The target is the quinol monooxygenase YgiN: MSEIIEWVLEMDVRDGQGDNVQPLLEEMVQAAEADEPRTLHCEFYMSDDRRTCTVLERYADNAAVMAHFAQFGGRFADRFTELFMPVRLTVYGPATAAVMSVLAGYGGVRLDRVAGFHR

The starting design is a helical minibinder of 68 residues: MEISDEELDEIIEKYPDEFQEFGDFFKDPKNQKYFFGPGMSAEEAEKEMRDFFKTVLKLVKIFAKKNQ

Backbone model:
């Protein structure tokens, strides 16, 4: 069975914060790429009108998620929540109750993989 | 956001399985990269673990507040 944890977080950009988005996202991506080798994907996408942002994240396993929580929580969480309002969080794979307890405030809903593969 | 040691202790008692998993993550040598230096005392290690727990709780509180 795959140990991979993925999630899709859909967010609105808070009023007046548009100019602050790109600098924060670049810092977060650079930090994860440099310091979280088991964070396999972290990709932010903006709508055409720049009012919504969706992030796709993939982790090797639950331990990789916790490493991300340590860095994100210590460095980025306050700024992140000033910029974004969560709309929907969907979590895919065998995230533990501990991981889901962190994500629960954003309304995280976890789904099992019932078929598929990764390359 | 500031979480007291007393608040942390109360929450750990309410969610023992979750904090066991957080603790197991913290104690695994593969995950202790920049949290521990060579020759770290038991007191220093306890402080770092509690700081990690407070970071996790900060995320829980921030996420809960923003979802409303």
């Amino acid at each position: 069975m795959s140990e991979i944890i993925e999630w899709v977080l859909e967010m609105d950009v808070r009023d007046g914060q548009g100019d602050n988005v790109q600098p924060l996202l670049e810092e977060m991506v650079q930090a994860a790429e440099a310091d979280e080798p088991r964070t396999l994907h972290c990709e932010f996408y903006m709508s055409d009108d720049r009012r919504t942002c969706t992030v796709l994240e993939r982790y090797a396993d639950n331990a990789a998620v916790m490493a991300h929580f340590a860095q994100f929580g210590g460095r980025f969480a306050d700024r992140f929540t000033e910029l974004f309002m969560p709309v929907r969080l969907t979590v895919y794979g065998p995230a533990t109750a501990a991981v889901m307890s962190v994500l629960a405030g954003y309304g995280g809903v976890r789904l099992d993989r019932v078929a598929g593969f990764h390359r | 956001m500031e979480i007291s040691d007393e608040e942390l202790d109360e929450i750990i008692e309410k969610y023992p399985d979750e904090f066991q998993e957080f603790g197991d993550f913290f104690k695994d040598p593969k995950n202790q990269k920049y949290f521990f230096g060579p020759g770290m005392s038991a007191e220093e290690a306890e402080k770092e673990m509690r700081d990690f727990f407070k970071t996790v709780l900060k995320l829980v509180k921030i996420f809960a507040k923003k979802n409303q």

The site on YgiN is mostly helical. One stretch sets the large hydrophobic side chains of Met66, Phe69 and Phe72 among the small Ala63, Ala70, Gly73 and Ala77, followed by the polar Asp78 and Thr81. Another presents Ala97, Ala98, Val99 and Val102, while loops contribute Arg14, Arg38, Gly105 and Tyr106.

All structures and shifts in binding described here are computed by a model that evaluates predicted interfaces; none is measured. Each trial changes the binder and is compared with the reference, the best design so far. The first reference is the starting design, which cannot be placed reliably on the target.

## Trial 1: Leu59 and Asn67

With p.Leu59Glu in helix 4 and p.Asn67Glu in the C-terminal loop, the design ranks lower. Both changes add negative charge, and the first removes a hydrophobic side chain. Neither design has a dependable binding position, so contacts cannot explain the loss.

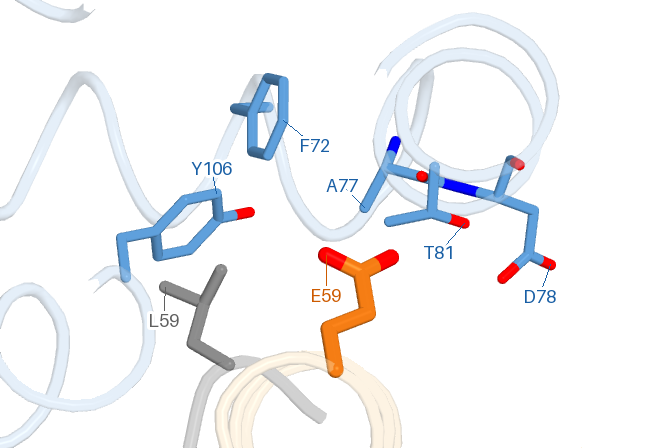
Binder change p.Leu59Glu is shown near target Phe72, Ala77 and Asp78, with the old binder laid onto the new pose, the old side chain gray, the new one orange and target residues blue. Dashes in these pictures mark polar contacts in a single prediction; the discussion ignores those that don't recur across predictions.

## Trial 2: Val60

The change p.Val60Leu, in helix 4, weakens the modelled interaction. Leucine is longer than valine and generally suits a helix better, yet brings no benefit here. The placement remains uncertain, and valine stays.

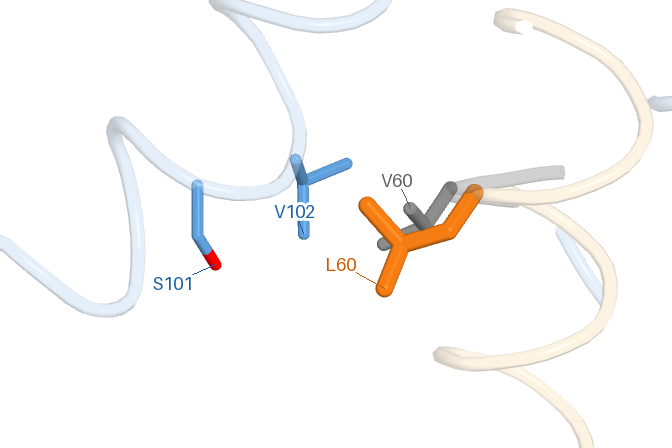
Binder change p.Val60Leu is shown with target Ser101 and Val102.

## Trial 3: Phe63 and Ala64

Together, p.Phe63Ser and p.Ala64Thr come out behind in the prediction. Helix 4 loses an aromatic ring and takes on two polar residues of lower helix propensity. Either effect could be costly, but there is no trustworthy complex in which to check.

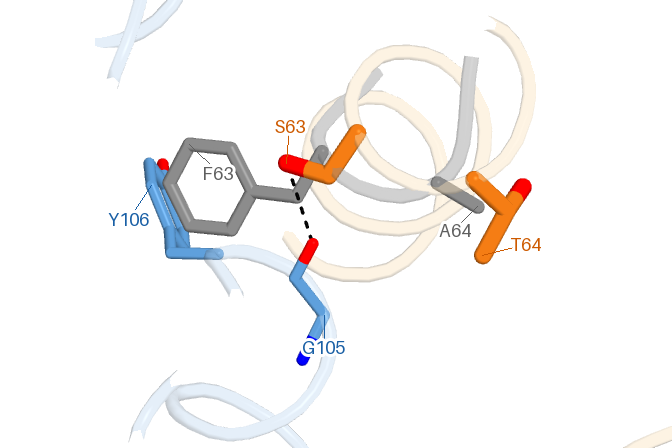
Binder changes p.Phe63Ser and p.Ala64Thr appear near target Gly105 and Tyr106, with the old binder laid onto the new pose.

## Trial 4: Phe22, Asn31 and Phe63

The combination of p.Phe22Lys, p.Asn31Ile and p.Phe63Trp is predicted to be damaging. It swaps a ring for a charge in helix 2, makes a polar position hydrophobic in helix 3 and enlarges a ring in helix 4. With the binding geometry unresolved, no single change can be blamed.

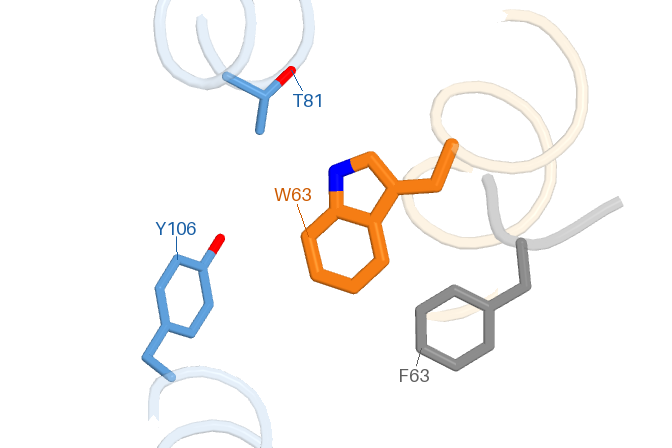
Binder change p.Phe63Trp appears near target Thr81 and Tyr106, with the old binder laid onto the new pose.

## Trial 5: Lys66

In the C-terminal loop, p.Lys66Arg ranks about level with the reference and is not kept. Arginine preserves the positive charge and offers more hydrogen-bond donors, but the binder still finds no definite position.

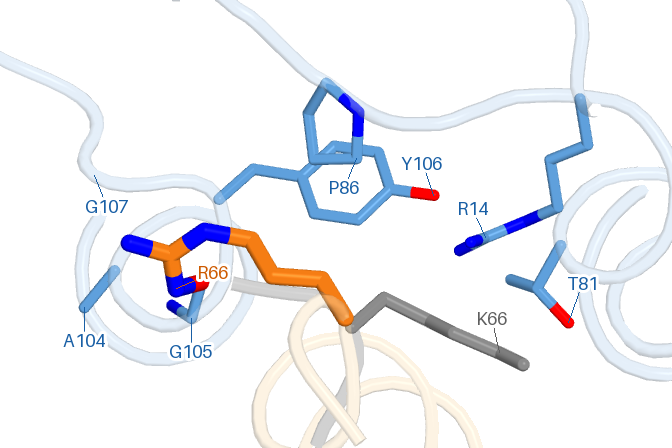
Binder change p.Lys66Arg is shown among target Arg14, Pro86, Gly105 and Tyr106.

## Trial 6: Ile62 and Phe63

The pair p.Ile62Ala and p.Phe63Tyr is inferior by the score. Trimming one side chain and adding a hydroxyl to its neighbor makes this part of helix 4 less hydrophobic. That may be the cost, although no reliable contacts support the inference.

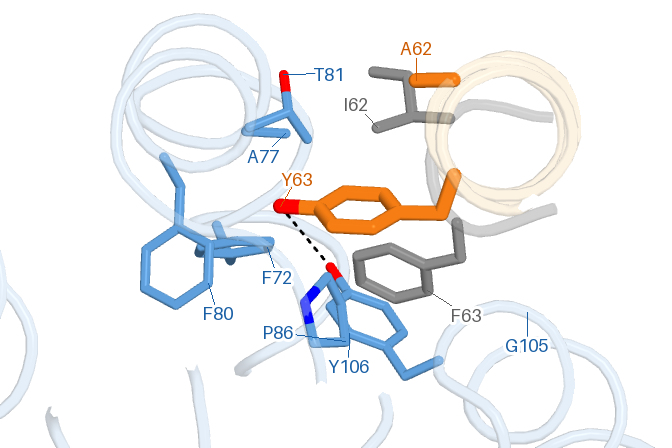
Binder changes p.Ile62Ala and p.Phe63Tyr are shown with target Phe72, Ala77, Thr81 and Tyr106.

## Trial 7: Glu18

After p.Glu18Arg in helix 2, the modelled interaction is essentially unchanged. Reversing the charge leaves the placement in doubt, which suggests that the sign of this charge matters little in the starting design. The change is not retained.

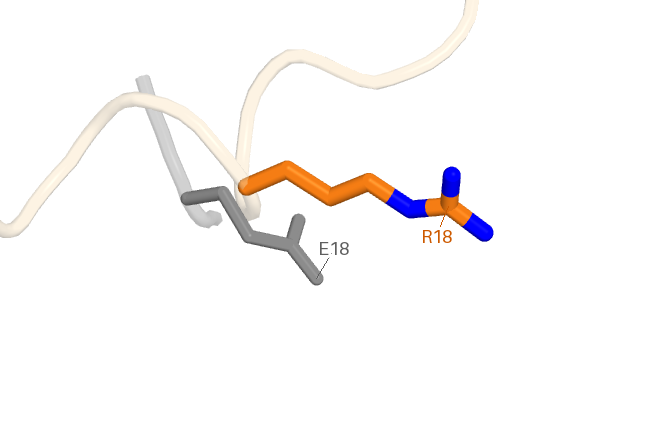
Binder change p.Glu18Arg is shown with the old binder laid onto the new pose and no target residue close enough to draw.

## Trial 8: Val60 and Lys66

The changes p.Val60Tyr and p.Lys66Gln are predicted to be tolerated, ranking about the same as the reference. Helix 4 gains a ring and the loop loses a charge, without a credible interface emerging. The effects may be small or may cancel, and the starting design remains the reference.

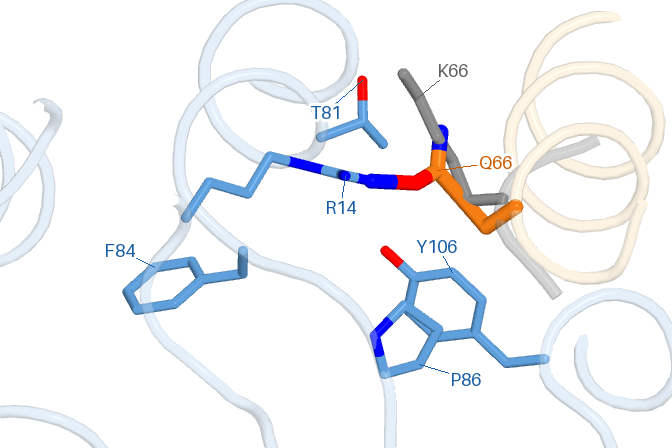
Binder change p.Lys66Gln is shown beside target Arg14, Thr81, Pro86 and Tyr106.

## Trial 9: Glu18 and Phe25

With p.Glu18Ile and p.Phe25Val, both in helix 2, the design ranks far higher and becomes the reference. The binder now takes a well-defined position, with its Ile18 against target Ala98 and its Val25 against target Ala63 and Met66.

Isoleucine offers the target alanine's methyl group a nonpolar partner, plausibly a better match than either glutamate or arginine. Valine stays hydrophobic while taking less room than phenylalanine, which may let the helix approach more closely. The changes arrive together, so the credit belongs to the pair.

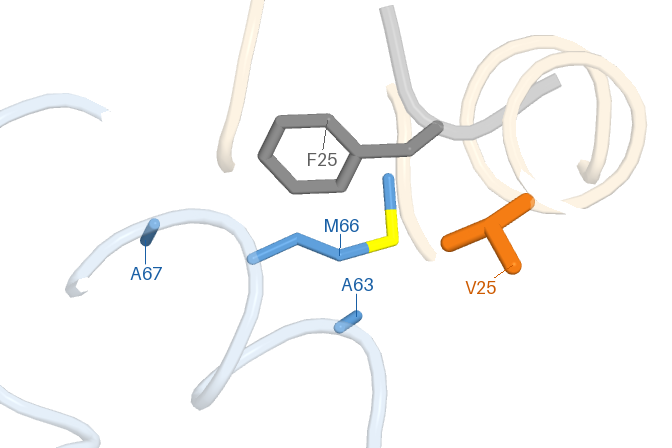
Binder change p.Phe25Val is shown with target Ala63, Met66 and Ala67.

## Trial 10: Tyr34, Lys58 and Ile62

Combining p.Tyr34Phe, p.Lys58Leu and p.Ile62Met makes the modelled interaction much weaker. In the reference, binder Tyr34 in helix 3 rests against target Arg38. In helix 4, binder Lys58 forms a salt bridge with target Asp78 and a hydrogen bond to the backbone of target Gly73, while binder Ile62 touches target Ala77 and Thr81.

The variant no longer docks reliably. Leucine can make neither of lysine's polar interactions, which is one plausible cause, but the three changes are not separated here.

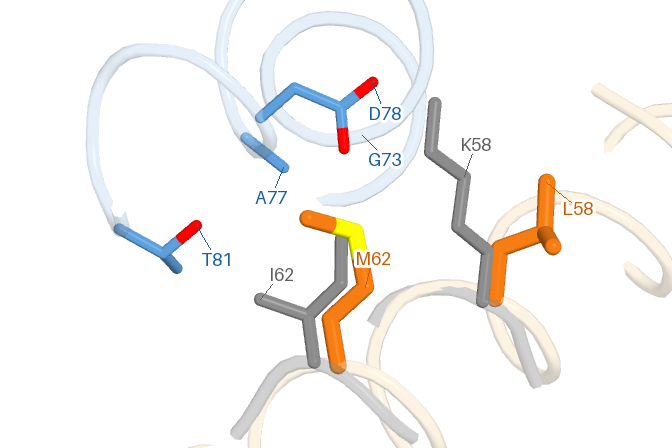
Binder changes p.Lys58Leu and p.Ile62Met are shown with target Gly73, Ala77, Asp78 and Thr81.

## Trial 11: Leu59

On its own, p.Leu59Phe comes out far behind in the prediction. Binder Leu59 reaches from helix 4 into a hydrophobic patch formed by target Phe69, Phe72, Gly73 and Val102. With phenylalanine there, the binder's placement becomes uncertain. The space probably fits a branched aliphatic side chain but is too tight for a larger, rigid ring.

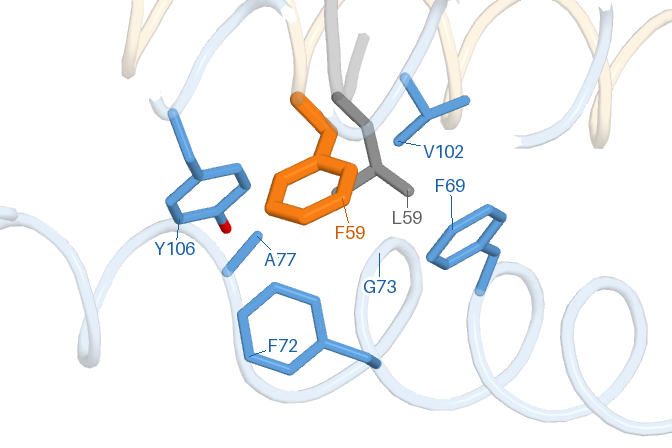
Binder change p.Leu59Phe is shown among target Phe69, Phe72, Gly73 and Val102.

## Trial 12: Tyr34

Made alone, p.Tyr34Phe is predicted to be severely damaging. The ring still lies against target Arg38, but elsewhere binder Phe22 loses contact with target Val99. Only a hydroxyl is removed, and the contacts do not explain why it matters so much. This change could account for much of the loss in trial 10, leaving the separate costs of its two companions unknown.

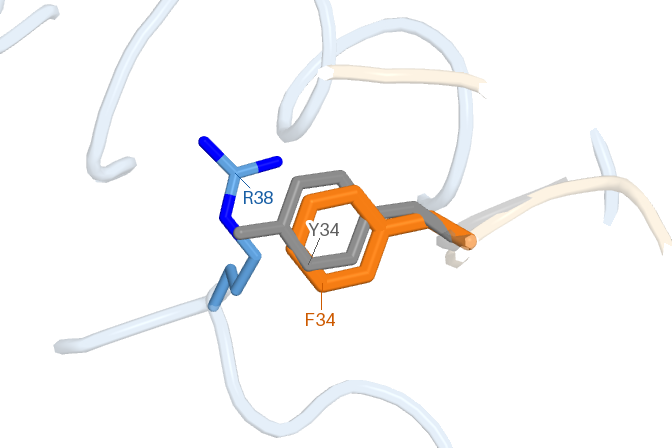
Binder change p.Tyr34Phe is shown beside target Arg38.

## Trial 13: Gln20 and Thr55

A design carrying p.Gln20Lys and p.Thr55Ile ranks lower. Binder position 20, in helix 2, makes no lasting target contact with either side chain. Position 55, in helix 4, meets target Ala70 and Gly73 both before and after, but binder Lys66 loses its hydrogen bond to the backbone of target Gly105. The bulkier isoleucine may nudge the helix, although an effect of the added charge cannot be excluded.

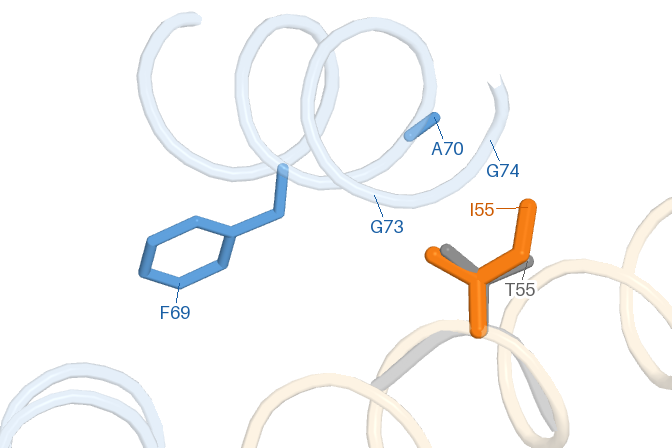
Binder change p.Thr55Ile is shown with target Phe69, Ala70, Gly73 and Gly74.

## Trial 14: Ile62

The change p.Ile62Leu is superior by the score and is carried forward. Isoleucine touches target Ala77 and Thr81, whereas leucine touches target Ala77 and Asp78, and the neighboring binder Phe63 now reaches target Thr81. The two side chains are isomers, so the gain probably comes from shape. Moving the branch away from the backbone may suit helix 4 and leave room for the adjacent ring.

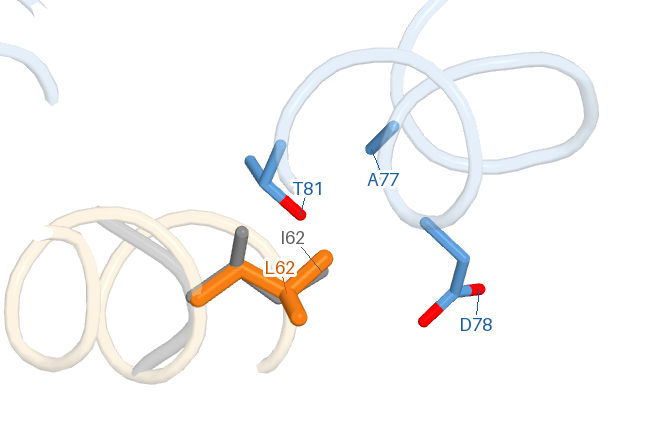
Binder change p.Ile62Leu is shown with target Ala77, Asp78 and Thr81.

## Trial 15: Phe22 and Leu59

When p.Phe22Leu accompanies p.Leu59Phe, the modelled interaction gets far weaker. In the reference, binder Phe22 spans target Met66, Ala98, Val99 and Val102, sharing that last residue with binder Leu59. Exchanging the two side chains preserves composition but leaves no dependable binding position. A smaller residue at 22 apparently does not rescue the ring at 59, and its own cost is not isolated.

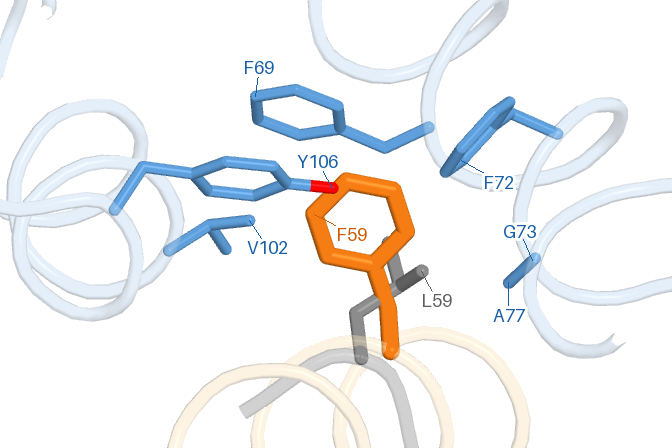
Binder change p.Leu59Phe is shown with target Phe69, Phe72, Val102 and Tyr106.

## Trial 16: Ile11, Val25 and Lys66

The set p.Ile11Ala, p.Val25Glu and p.Lys66Arg comes out ahead in the prediction, and all three enter the reference. Binder position 11, in helix 1, has no persistent target contact in either form. Binder Glu25 keeps valine's contact with target Met66 but gives up target Ala63.

Like the lysine before it, binder Arg66 touches target Pro86 and Tyr106, hydrogen-bonds to the backbone of target Gly105, and bonds through its own backbone to target Arg14. It also lies against Gly105, perhaps helped by its flat guanidinium group. Among the shifts elsewhere, binder Ile18 gains target Ser101 and binder Phe35 loses target Ala67. No one change can be credited, and the neutral result for p.Lys66Arg in trial 5 comes from a design without a defined interface.

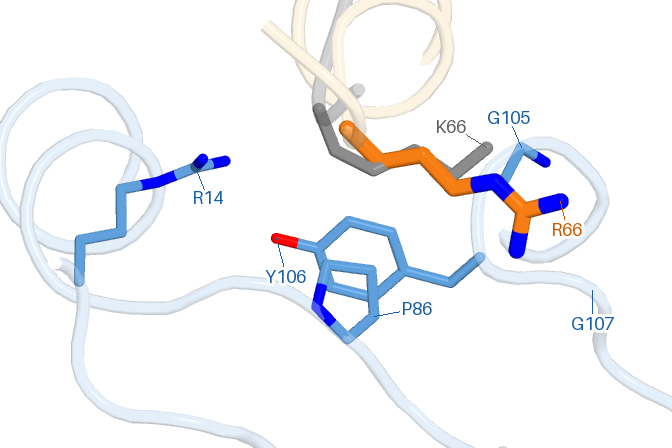
Binder change p.Lys66Arg is shown with target Arg14, Pro86, Gly105 and Tyr106.

## Trial 17: Phe52

In helix 4, p.Phe52Trp ranks far lower and is discarded. Both rings touch target Met66 and Ala70, but contacts fall away along helix 2: binder Ile18 loses target Ala98, binder Phe22 loses target Val99, and binder Phe26 loses target Met66.

Meanwhile, binder Lys30 gains a salt bridge with target Asp61 and a contact with target Ala63, and binder Asn31 hydrogen-bonds to target Arg38. The larger indole seems to shift the binder, and the new, mostly polar interactions apparently fail to repay the lost hydrophobic fit.

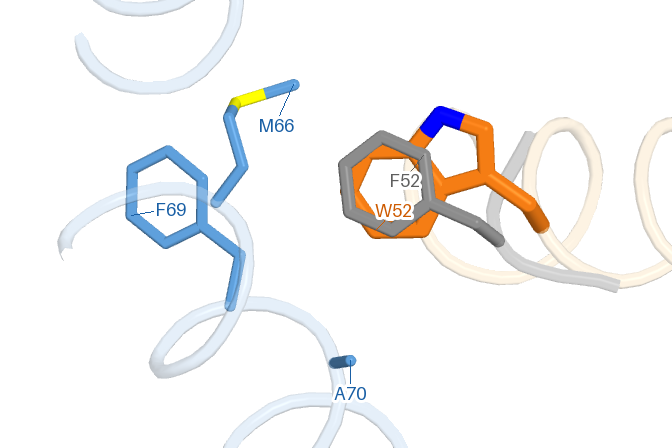
Binder change p.Phe52Trp is shown with target Met66, Phe69 and Ala70.

## The resulting design

The best design is that of trial 16, which ranks far higher than the start and has a confidently predicted interface. Relative to the start, it carries p.Ile11Ala, p.Glu18Ile, p.Phe25Glu, p.Ile62Leu and p.Lys66Arg.

Its sequence is: MEISDEELDEAIEKYPDIFQEFGDEFKDPKNQKYFFGPGMSAEEAEKEMRDFFKTVLKLVKLFAKRNQ

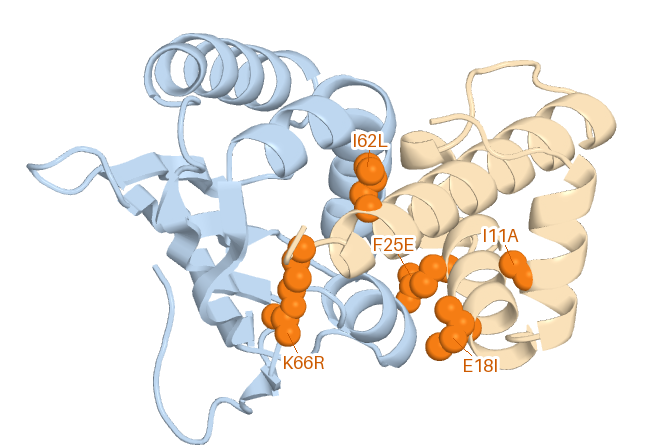
The whole final complex is shown with the target pale blue, the binder pale orange and the side chains that differ from the start as orange spheres.

## What YgiN wants from a binder

The predictions favor a closely fitted hydrophobic face built mainly from binder helices 2 and 4. Binder Ile18 and Phe22 cover the region around target Ala98, and phenylalanines at binder positions 22, 26, 35 and 52 gather around target Met66. Binder Leu59 and Phe63 meet target Phe72 and Val102, while leucine is preferred to isoleucine at 62. A nonpolar residue at 18 is favored in combination with something smaller than phenylalanine at 25, where both valine and glutamate appear in improved designs.

The favored design also keeps polar anchors. Binder Glu21 hydrogen-bonds to the backbone of target Ala97 and Ala98, binder Lys58 pairs with target Asp78, and a long basic side chain at binder position 66 reaches the backbone of target Gly105. These roles rest on modelled contacts rather than isolated tests in the docked design. Beside target Arg38, tyrosine is strongly preferred to phenylalanine at binder position 34.

The clearest changes to avoid are removing that hydroxyl, enlarging binder Leu59 to phenylalanine and enlarging binder Phe52 to tryptophan. At this site, the predictions reward side chains of matching shape over added hydrophobic bulk.